# Fitting a minibinder to a nonpolar patch with a charged rim

Nonpolar groups gain from being buried, whereas charged groups resist losing their water. A binder must reconcile the two at this site on a nuclear transport factor 2 family protein from Burkholderia multivorans, where aromatic, aliphatic and proline side chains lie beside glutamate, arginine and lysine.

Target sequence: MKTSSHDASNLPRAIVSFFSHLATDPQAVARCFTEDAVVLDERREHYGSAAIAAWNADVIAKYACTTEPVSSQTIGAQTTVTANVSGNFPASPIRLRFRFTVAGDLIIRLEISP

Starting minibinder, 93 residues: SERDRRLLADIIREAVERLRGVLERGDDARRVMRELAERFKRLPEHAGPFYQAMKQLIIRKMDEFLRGEGGDPEERVREIFQAAKEVLRFLLR

Here is the predicted structure of the unmutated complex.
């Protein structure tokens, strides 16, 4: 029997903080990123701290999501977290991948996809 | 995006009206469901994961009906009708 591939104690601190604040605090979420960082969905870029905070505020307002990480994998500077996302939208829950690129103590890029 | 929301909302609104016709007027359920499922499947995949998930929920229910799954056909149509209304209400918030 082998243990799960996820381990919160091994995630970069910025990623842990990101998930801790994702449902409630857009400013805290934005502070996990560098000033010129980007959040990407499949079609949209949210560039810079203000846009990232606005993106998170919009997601909270529309979907009221709870995000629970289930696994992670780190290769070089890239960490992919798979999470269950539930909320007040029809078809909840869904599973999403959060692909983070970290530089030092901060996130410089996040791509979110199924 | 607002365009993606509008596109999905428009086809969901059509689905609600056509399924009402099946339930209230006896319109041909199988033909209506086949036509709607085809229209939903042609929607762009560029809607982001939330809208895509809602679209796929409706498509799965329609495909299950078309395969004869799930027991009483009228109850299946009613379930799809209610699911479509729930999605529409969400999109129009």
């Amino acid at each position: 029997m082998k243990t799960s591939s996820h381990d919160a104690s091994n995630l970069p601190r910025a990623i842990v903080s990101f998930f801790s604040h994702l449902a409630t605090d857009p400013q805290a979420v934005a502070r996990c990123f560098t000033e010129d960082a980007v959040v990407l969905d499949e079609r949209r870029e949210h560039y810079g701290s203000a846009a990232i905070a606005a993106w998170n505020a919009d997601v909270i307002a529309k979907y009221a999501c709870t995000t629970e990480p289930v696994s992670s994998q780190t290769i070089g500077a890239q960490t992919t977290v798979t999470a269950n996302v539930s909320g007040n939208f029809p078809a909840s829950p869904i599973r999403l991948r959060f692909r983070f690129t970290v530089a030092g103590d901060l996130i410089i890029r996040l791509e979110i996809s199924p | 995006s607002e365009r993606d929301r509008r596109l999905l909302a428009d086809i969901i609104r059509e689905a609600v009206e056509r399924l009402r016709g099946v339930l209230e007027r006896g319109d041909d359920a199988r033909r209506v469901m086949r036509e709607l499922a085809e229209r939903f499947k042609r929607l762009p995949e560029h809607a982001g994961p939330f809208y895509q998930a809602m679209k796929q929920l409706i498509i799965r229910k329609m495909d299950e009906f078309l395969r004869g799954e799930g027991g009483d056909p009228e109850e299946r149509v009613r379930e799809i009708f209610q699911a479509a209304k729930e999605v529409l209400r969400f999109l129009l918030r």

All structures and binding outcomes here are computed, and none has been checked by experiment. Each step makes one or more substitutions in the parent, the best design so far. Target residues are labelled as such; all others belong to the binder.

## Step 1. F90R

F90, on helix 4, rests against target Y63, N88, F89 and P90. Where F90R is made, predicted affinity falls sharply, and the parent stays. No reliable complex emerges, probably because a flexible, charged side chain is a poor substitute for a phenyl ring among the target's aromatic and proline rings.

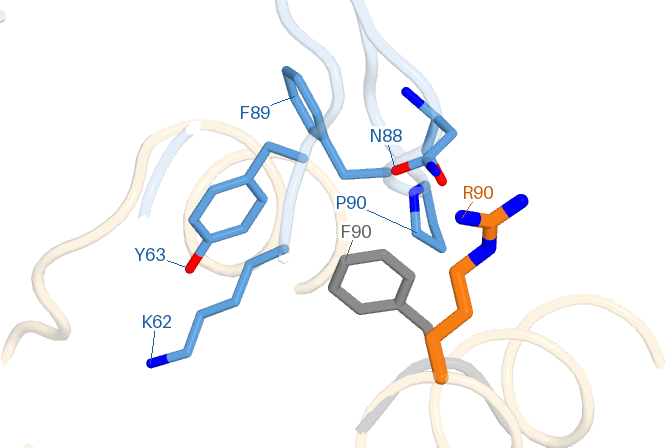
F90R overlaid on the parent's pose, with the old side chain gray, the new one orange, and target K62, Y63, N88, F89 and P90 blue. In every panel, a dashed line is a polar contact in that particular model; a bond that most other predictions lack is treated as absent in the text.

## Step 2. H46R+F90V

Loop residue H46 lies against target R43, while F90 covers the patch around target F89. The computed verdict is strongly detrimental, with no dependable placement of the binder. Valine may be too short for the patch, and R46 may repel target R43, but the two effects cannot be separated.

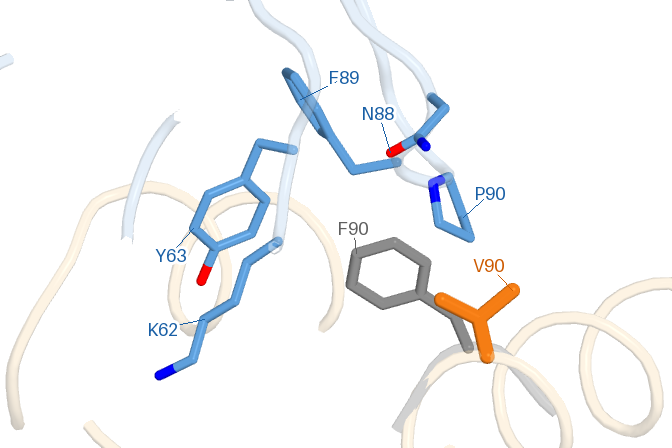
F90V overlaid on the parent's pose, beside target K62, Y63, N88, F89 and P90.

## Step 3. H46Q+L57Y

H46 contacts target R43, and L57 on helix 3 contacts target A91. The predicted outcome is essentially no change in affinity, so the parent stays.

Q46 has no lasting partner, while Y57 reaches target P90 as well as A91. Elsewhere, A47 meets target R43 and the S1 backbone hydrogen-bonds to target E42. These gains may offset the lost histidine contact, or all may matter little.

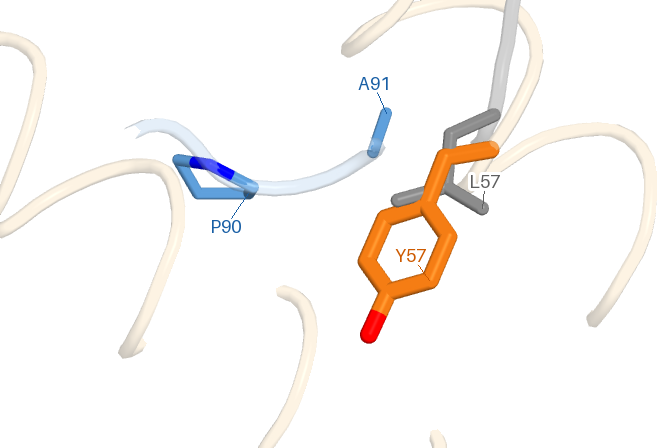
L57Y beside target P90 and A91.

## Step 4. F50L+F90Q

F50, on helix 3, sits among target Y63, C65, V85, F89 and I94, and F90 also touches both of those aromatic residues. In this variant, the binder's modelled hold is far weaker, and its position is uncertain. Removing both rings probably strips much of the nonpolar contact, though each substitution's share is unknown.

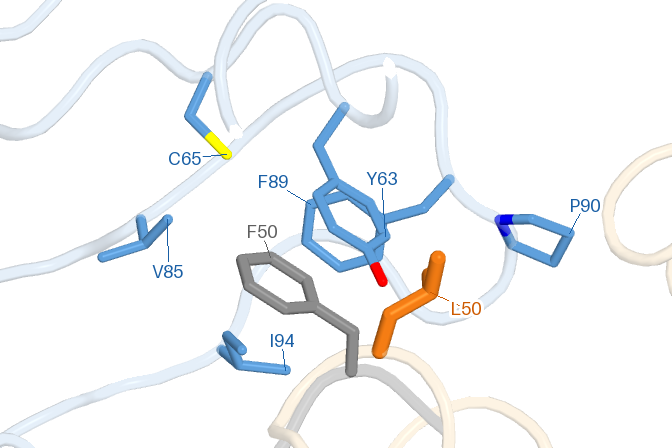
F50L overlaid on the parent's pose, among target Y63, C65, V85, F89, P90 and I94.

## Step 5. F50Y

F50, surrounded by target Y63, C65, V85, F89 and I94, now changes alone. With F50Y, predicted affinity climbs, and the variant becomes the parent.

Y50 keeps these neighbours except target V85. Tyrosine preserves the ring and adds a hydroxyl, which could suit a partly polar environment. No new hydrogen bond appears, however, so the contacts do not explain the gain.

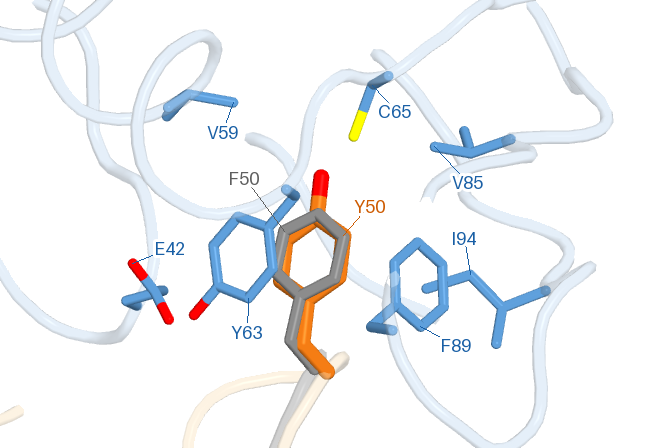
F50Y among target E42, V59, Y63, C65, V85, F89 and I94.

## Step 6. D4K

In the parent, D4 on helix 1 forms a salt bridge with target R43. The prediction for D4K is severely detrimental, and no convincing bound arrangement is found. The likely cause is repulsion, since lysine puts a positive charge near the target's arginine.

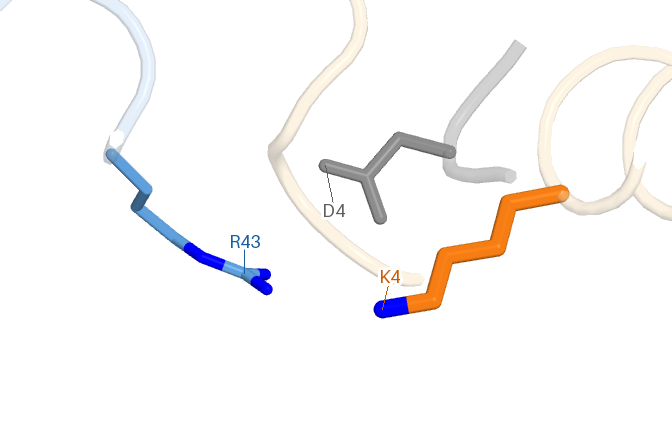
D4K overlaid on the parent's pose, near target R43.

## Step 7. F90S

F90 still lies against target Y63, N88, F89 and P90. For F90S, the expected outcome is a large loss of affinity, with no well-defined complex. A small polar residue fails here as the long charged one does, which suggests that the position needs a broad nonpolar face.

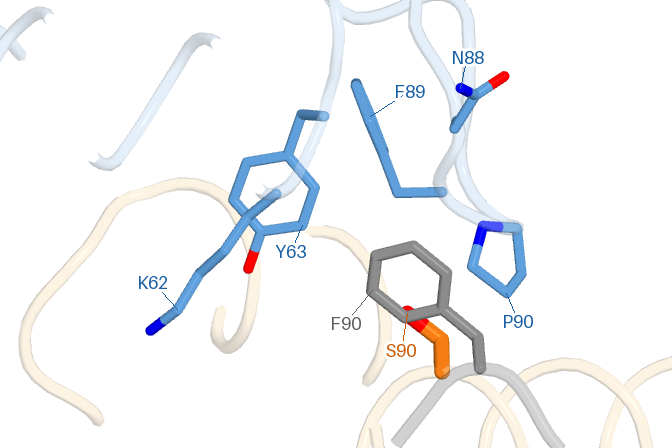
F90S with target K62, Y63, N88, F89 and P90.

## Step 8. D4W

Tryptophan replaces D4, the salt-bridge partner of target R43. The binder's predicted hold is about the same, and the parent is retained.

W4 makes no persistent contact, while A47 settles against target R43. The salt bridge thus appears dispensable, and the damage in step 6 more likely comes from adding a positive charge than from removing a negative one.

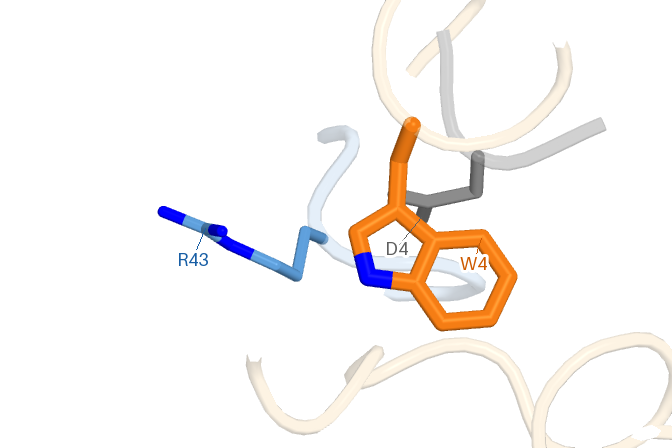
D4W with target R43.

## Step 9. E86R+R93F

E86 on helix 4 grazes target P90, and the terminal R93 brushes target K62 and N88. Where both are replaced, computed affinity drops, and the pair is set aside.

R86 still only grazes target P90, and F93 finds no regular partner. Losing the arginine's polar reach or reversing the charge at 86 could be responsible, but such faint contacts do not settle it.

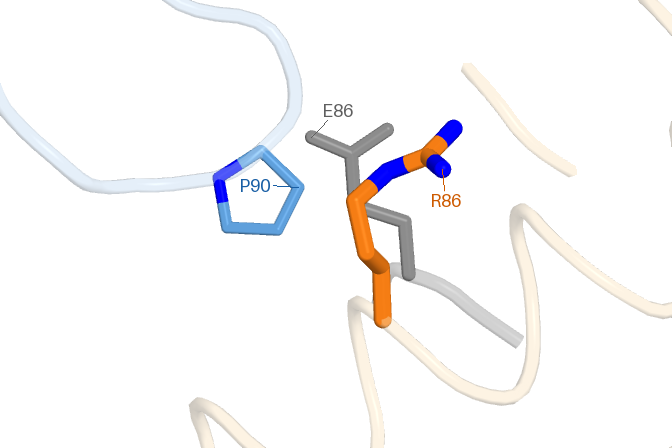
E86R beside target P90.

## Step 10. M54W

M54, on helix 3, leans on target P90. The modelled verdict on M54W is highly detrimental, and the binder cannot be placed with confidence. Methionine is slender and can bend around a proline, whereas the rigid indole probably does not fit.

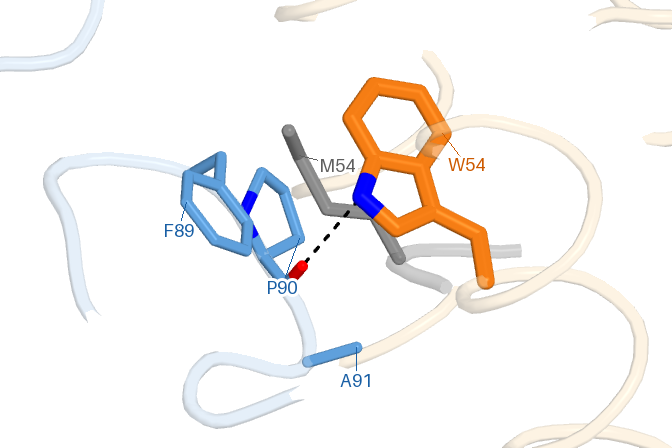
M54W with target F89, P90 and A91.

## Step 11. I11A+G48S

I11 on helix 1 has no stable target contact, and loop residue G48 only skims target E42. The predicted outcome is a gain of affinity, and both substitutions join Y50 in the new parent.

S48 now lies against target E42, and its neighbour A47 engages target E42 and R43. Serine may steady the loop against this charged rim, since it permits fewer backbone conformations than glycine. A11 remains without a target partner, but it could contribute through the binder's fold.

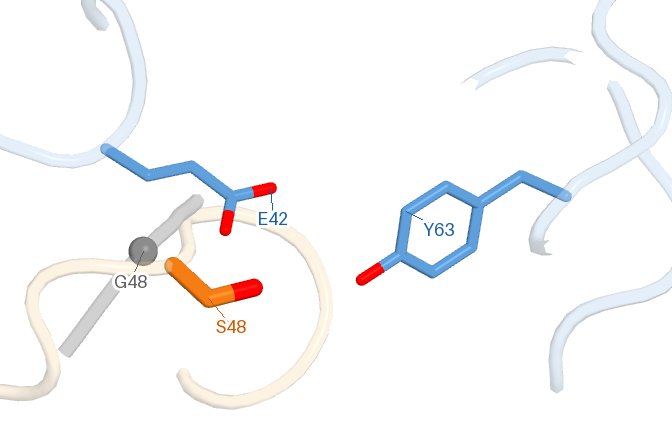
G48S beside target E42 and Y63.

## Step 12. H46M

In this parent, H46 makes only glancing contact with target R43. In the H46M variant, the computed hold is practically unchanged, so histidine stays. Methionine's contact is just as marginal, which suggests that neither side chain adds much directly.

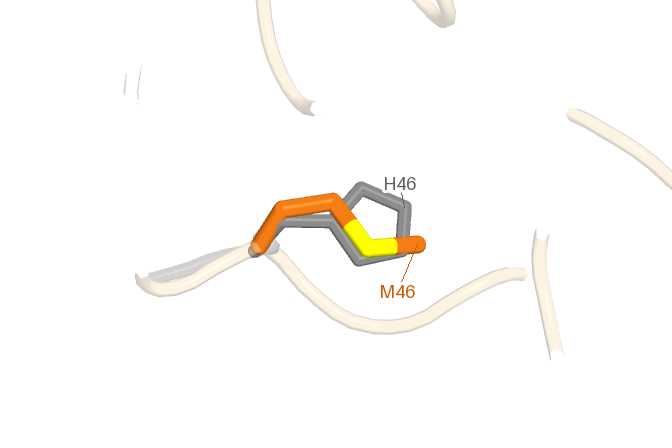
H46M, with no target residue near enough to be drawn.

## Step 13. A47D+F90L

A47 sits against target E42 and R43, and F90 against target Y63, F89 and P90. With A47D+F90L, predicted affinity plunges, and no trustworthy complex results. Leucine is nonpolar but lacks the flat ring, and aspartate may be repelled by target E42. Either or both could account for the loss.

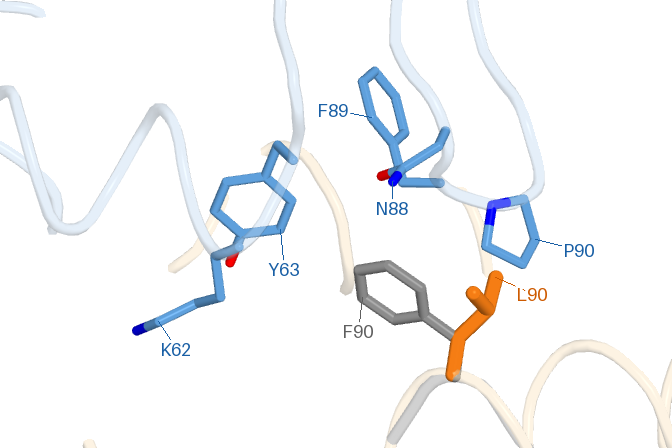
F90L overlaid on the parent's pose, beside target K62, Y63, N88, F89 and P90.

## Step 14. E45R+R93Y

Loop residue E45 lightly touches target R43, as R93 does target N88. The computed verdict is detrimental, and the parent stands.

R45 grazes target P114, and Y93 has no sustained contact. S48 gains a hydrogen bond to target E42 and M54 reaches target F89, but A47 loses target E42. As in step 9, a glutamate becomes arginine while R93 is removed, so the same two explanations remain entangled.

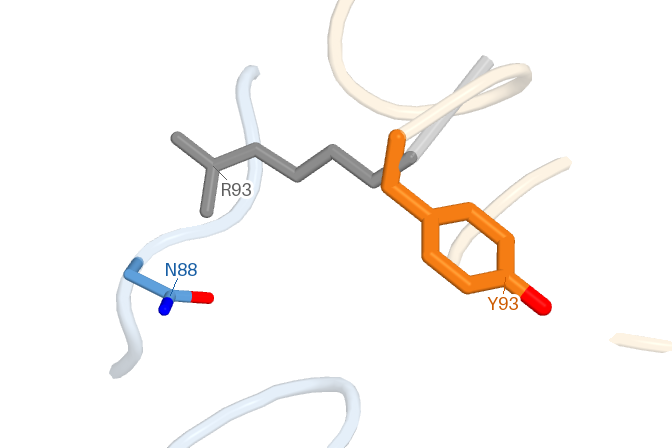
R93Y near target N88.

## Step 15. A47Q+F90V

A47 adjoins target E42 and R43, while F90 meets target Y63, F89 and P90. The predicted outcome is a steep loss of affinity, with the binding geometry unresolved. Glutamine may contribute, but the result matches every other variant lacking F90, which points toward the missing ring.

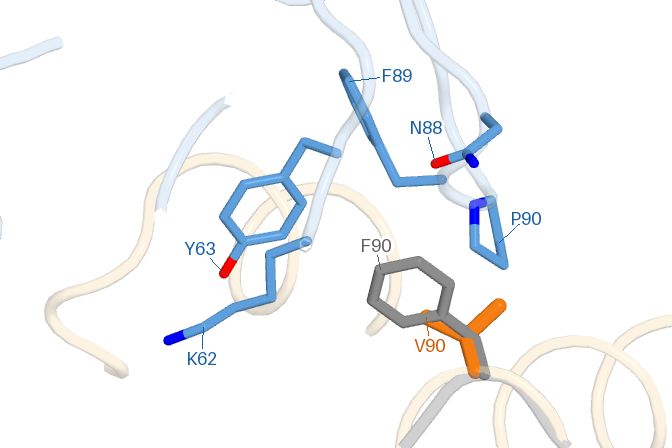
F90V overlaid on the parent's pose, with target K62, Y63, N88, F89 and P90.

## Step 16. Y50M+L57F

Y50 contacts target Y63, C65, F89 and I94, and L57 contacts target A91. In this variant, the binder's expected hold is weaker, and neither substitution is kept.

M50 loses target C65 but keeps the rest, and F57 still meets target A91. S48 gains a hydrogen bond to target Y63, while P49 parts from target P114. Methionine plausibly fills the space less well than a ring, although F57 may share the responsibility.

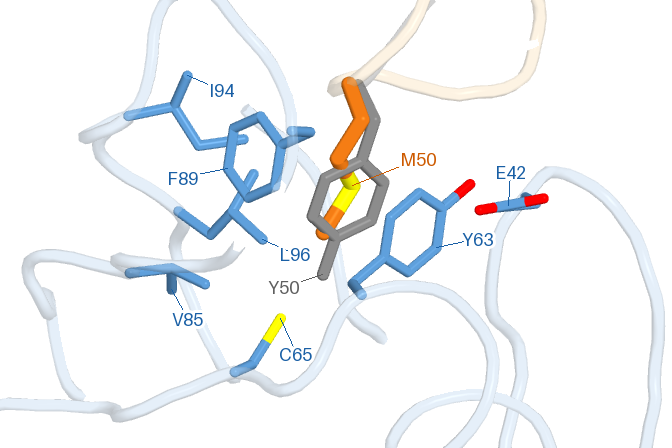
Y50M among target E42, Y63, C65, V85, F89, I94 and L96.

## Step 17. A47I+E86L

A47 touches target E42 and R43, and in this parent E86 rests on target P90. Where A47I+E86L is made, predicted affinity is roughly preserved, and the parent stays.

Both new side chains keep the old partners, but S48 loses target E42 and P49 loses target P114. The added nonpolar bulk seems tolerated, with any benefit perhaps cancelled by these losses.

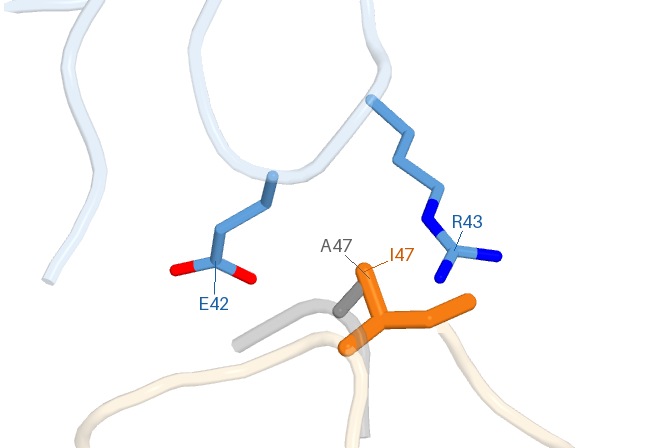
A47I beside target E42 and R43.

## Step 18. I12S+H46F

I12 on helix 1 has no consistent target contact, and H46 just brushes target R43. The predicted verdict is beneficial, and both substitutions are carried forward.

S12 stays off the target, and F46 touches target R43 only faintly. Nearby, P49 gains target I94 and gives up target P114. A small shift in how the binder sits may be the cause, but the substituted residues' own contacts do not explain the gain, and neither can take sole credit.

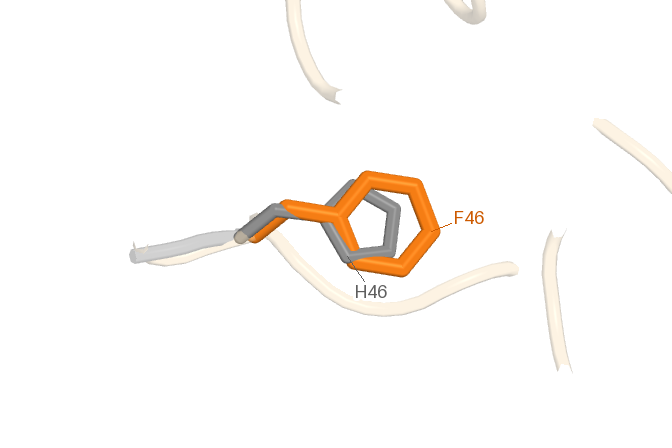
H46F, with no target residue near enough to be drawn.

## What this target wants from a binder

The best design carries I11A+I12S+H46F+G48S+F50Y. It is predicted to bind far better than the start, and its interface is modelled with confidence.

Final sequence: SERDRRLLADASREAVERLRGVLERGDDARRVMRELAERFKRLPEFASPYYQAMKQLIIRKMDEFLRGEGGDPEERVREIFQAAKEVLRFLLR

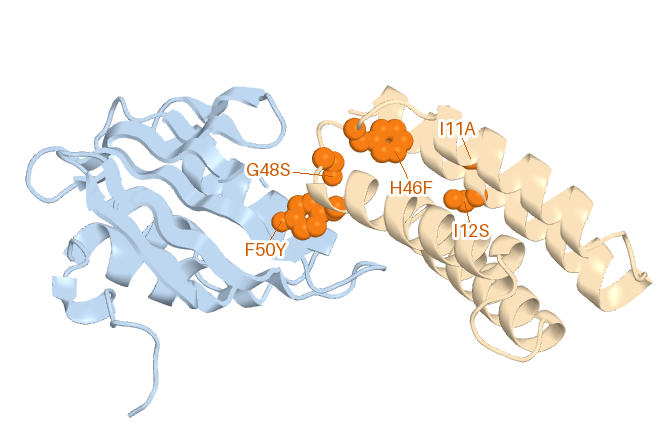
The final complex, with the target pale blue, the binder pale orange, and side chains that differ from the start as orange spheres.

The predictions favor two aromatic anchors. Position 50 sits among target Y63, C65, F89 and I94, where tyrosine is preferred to phenylalanine. Position 90 covers target Y63, N88, F89 and P90 and is best left as phenylalanine. Arginine and serine there each cause a large predicted loss; valine, leucine and glutamine also fare badly, but appear only alongside other substitutions.

Around the anchors, the models favor modest nonpolar side chains. P49 meets target E42, I94 and L96, M54 and V87 meet target P90, and L57 meets target A91. Position 57 appears to have room for tyrosine, whereas tryptophan at 54 should be avoided.

At the rim, alanine or isoleucine at 47 suits target R43, and S48 and F46 are favored together with their helix 1 partners, A11 and S12. R93 hydrogen-bonds to the backbone of target K62 in the final model and seems worth keeping. Finally, the predictions disfavor new positive charge near target R43, clearly at position 4 and tentatively at 45.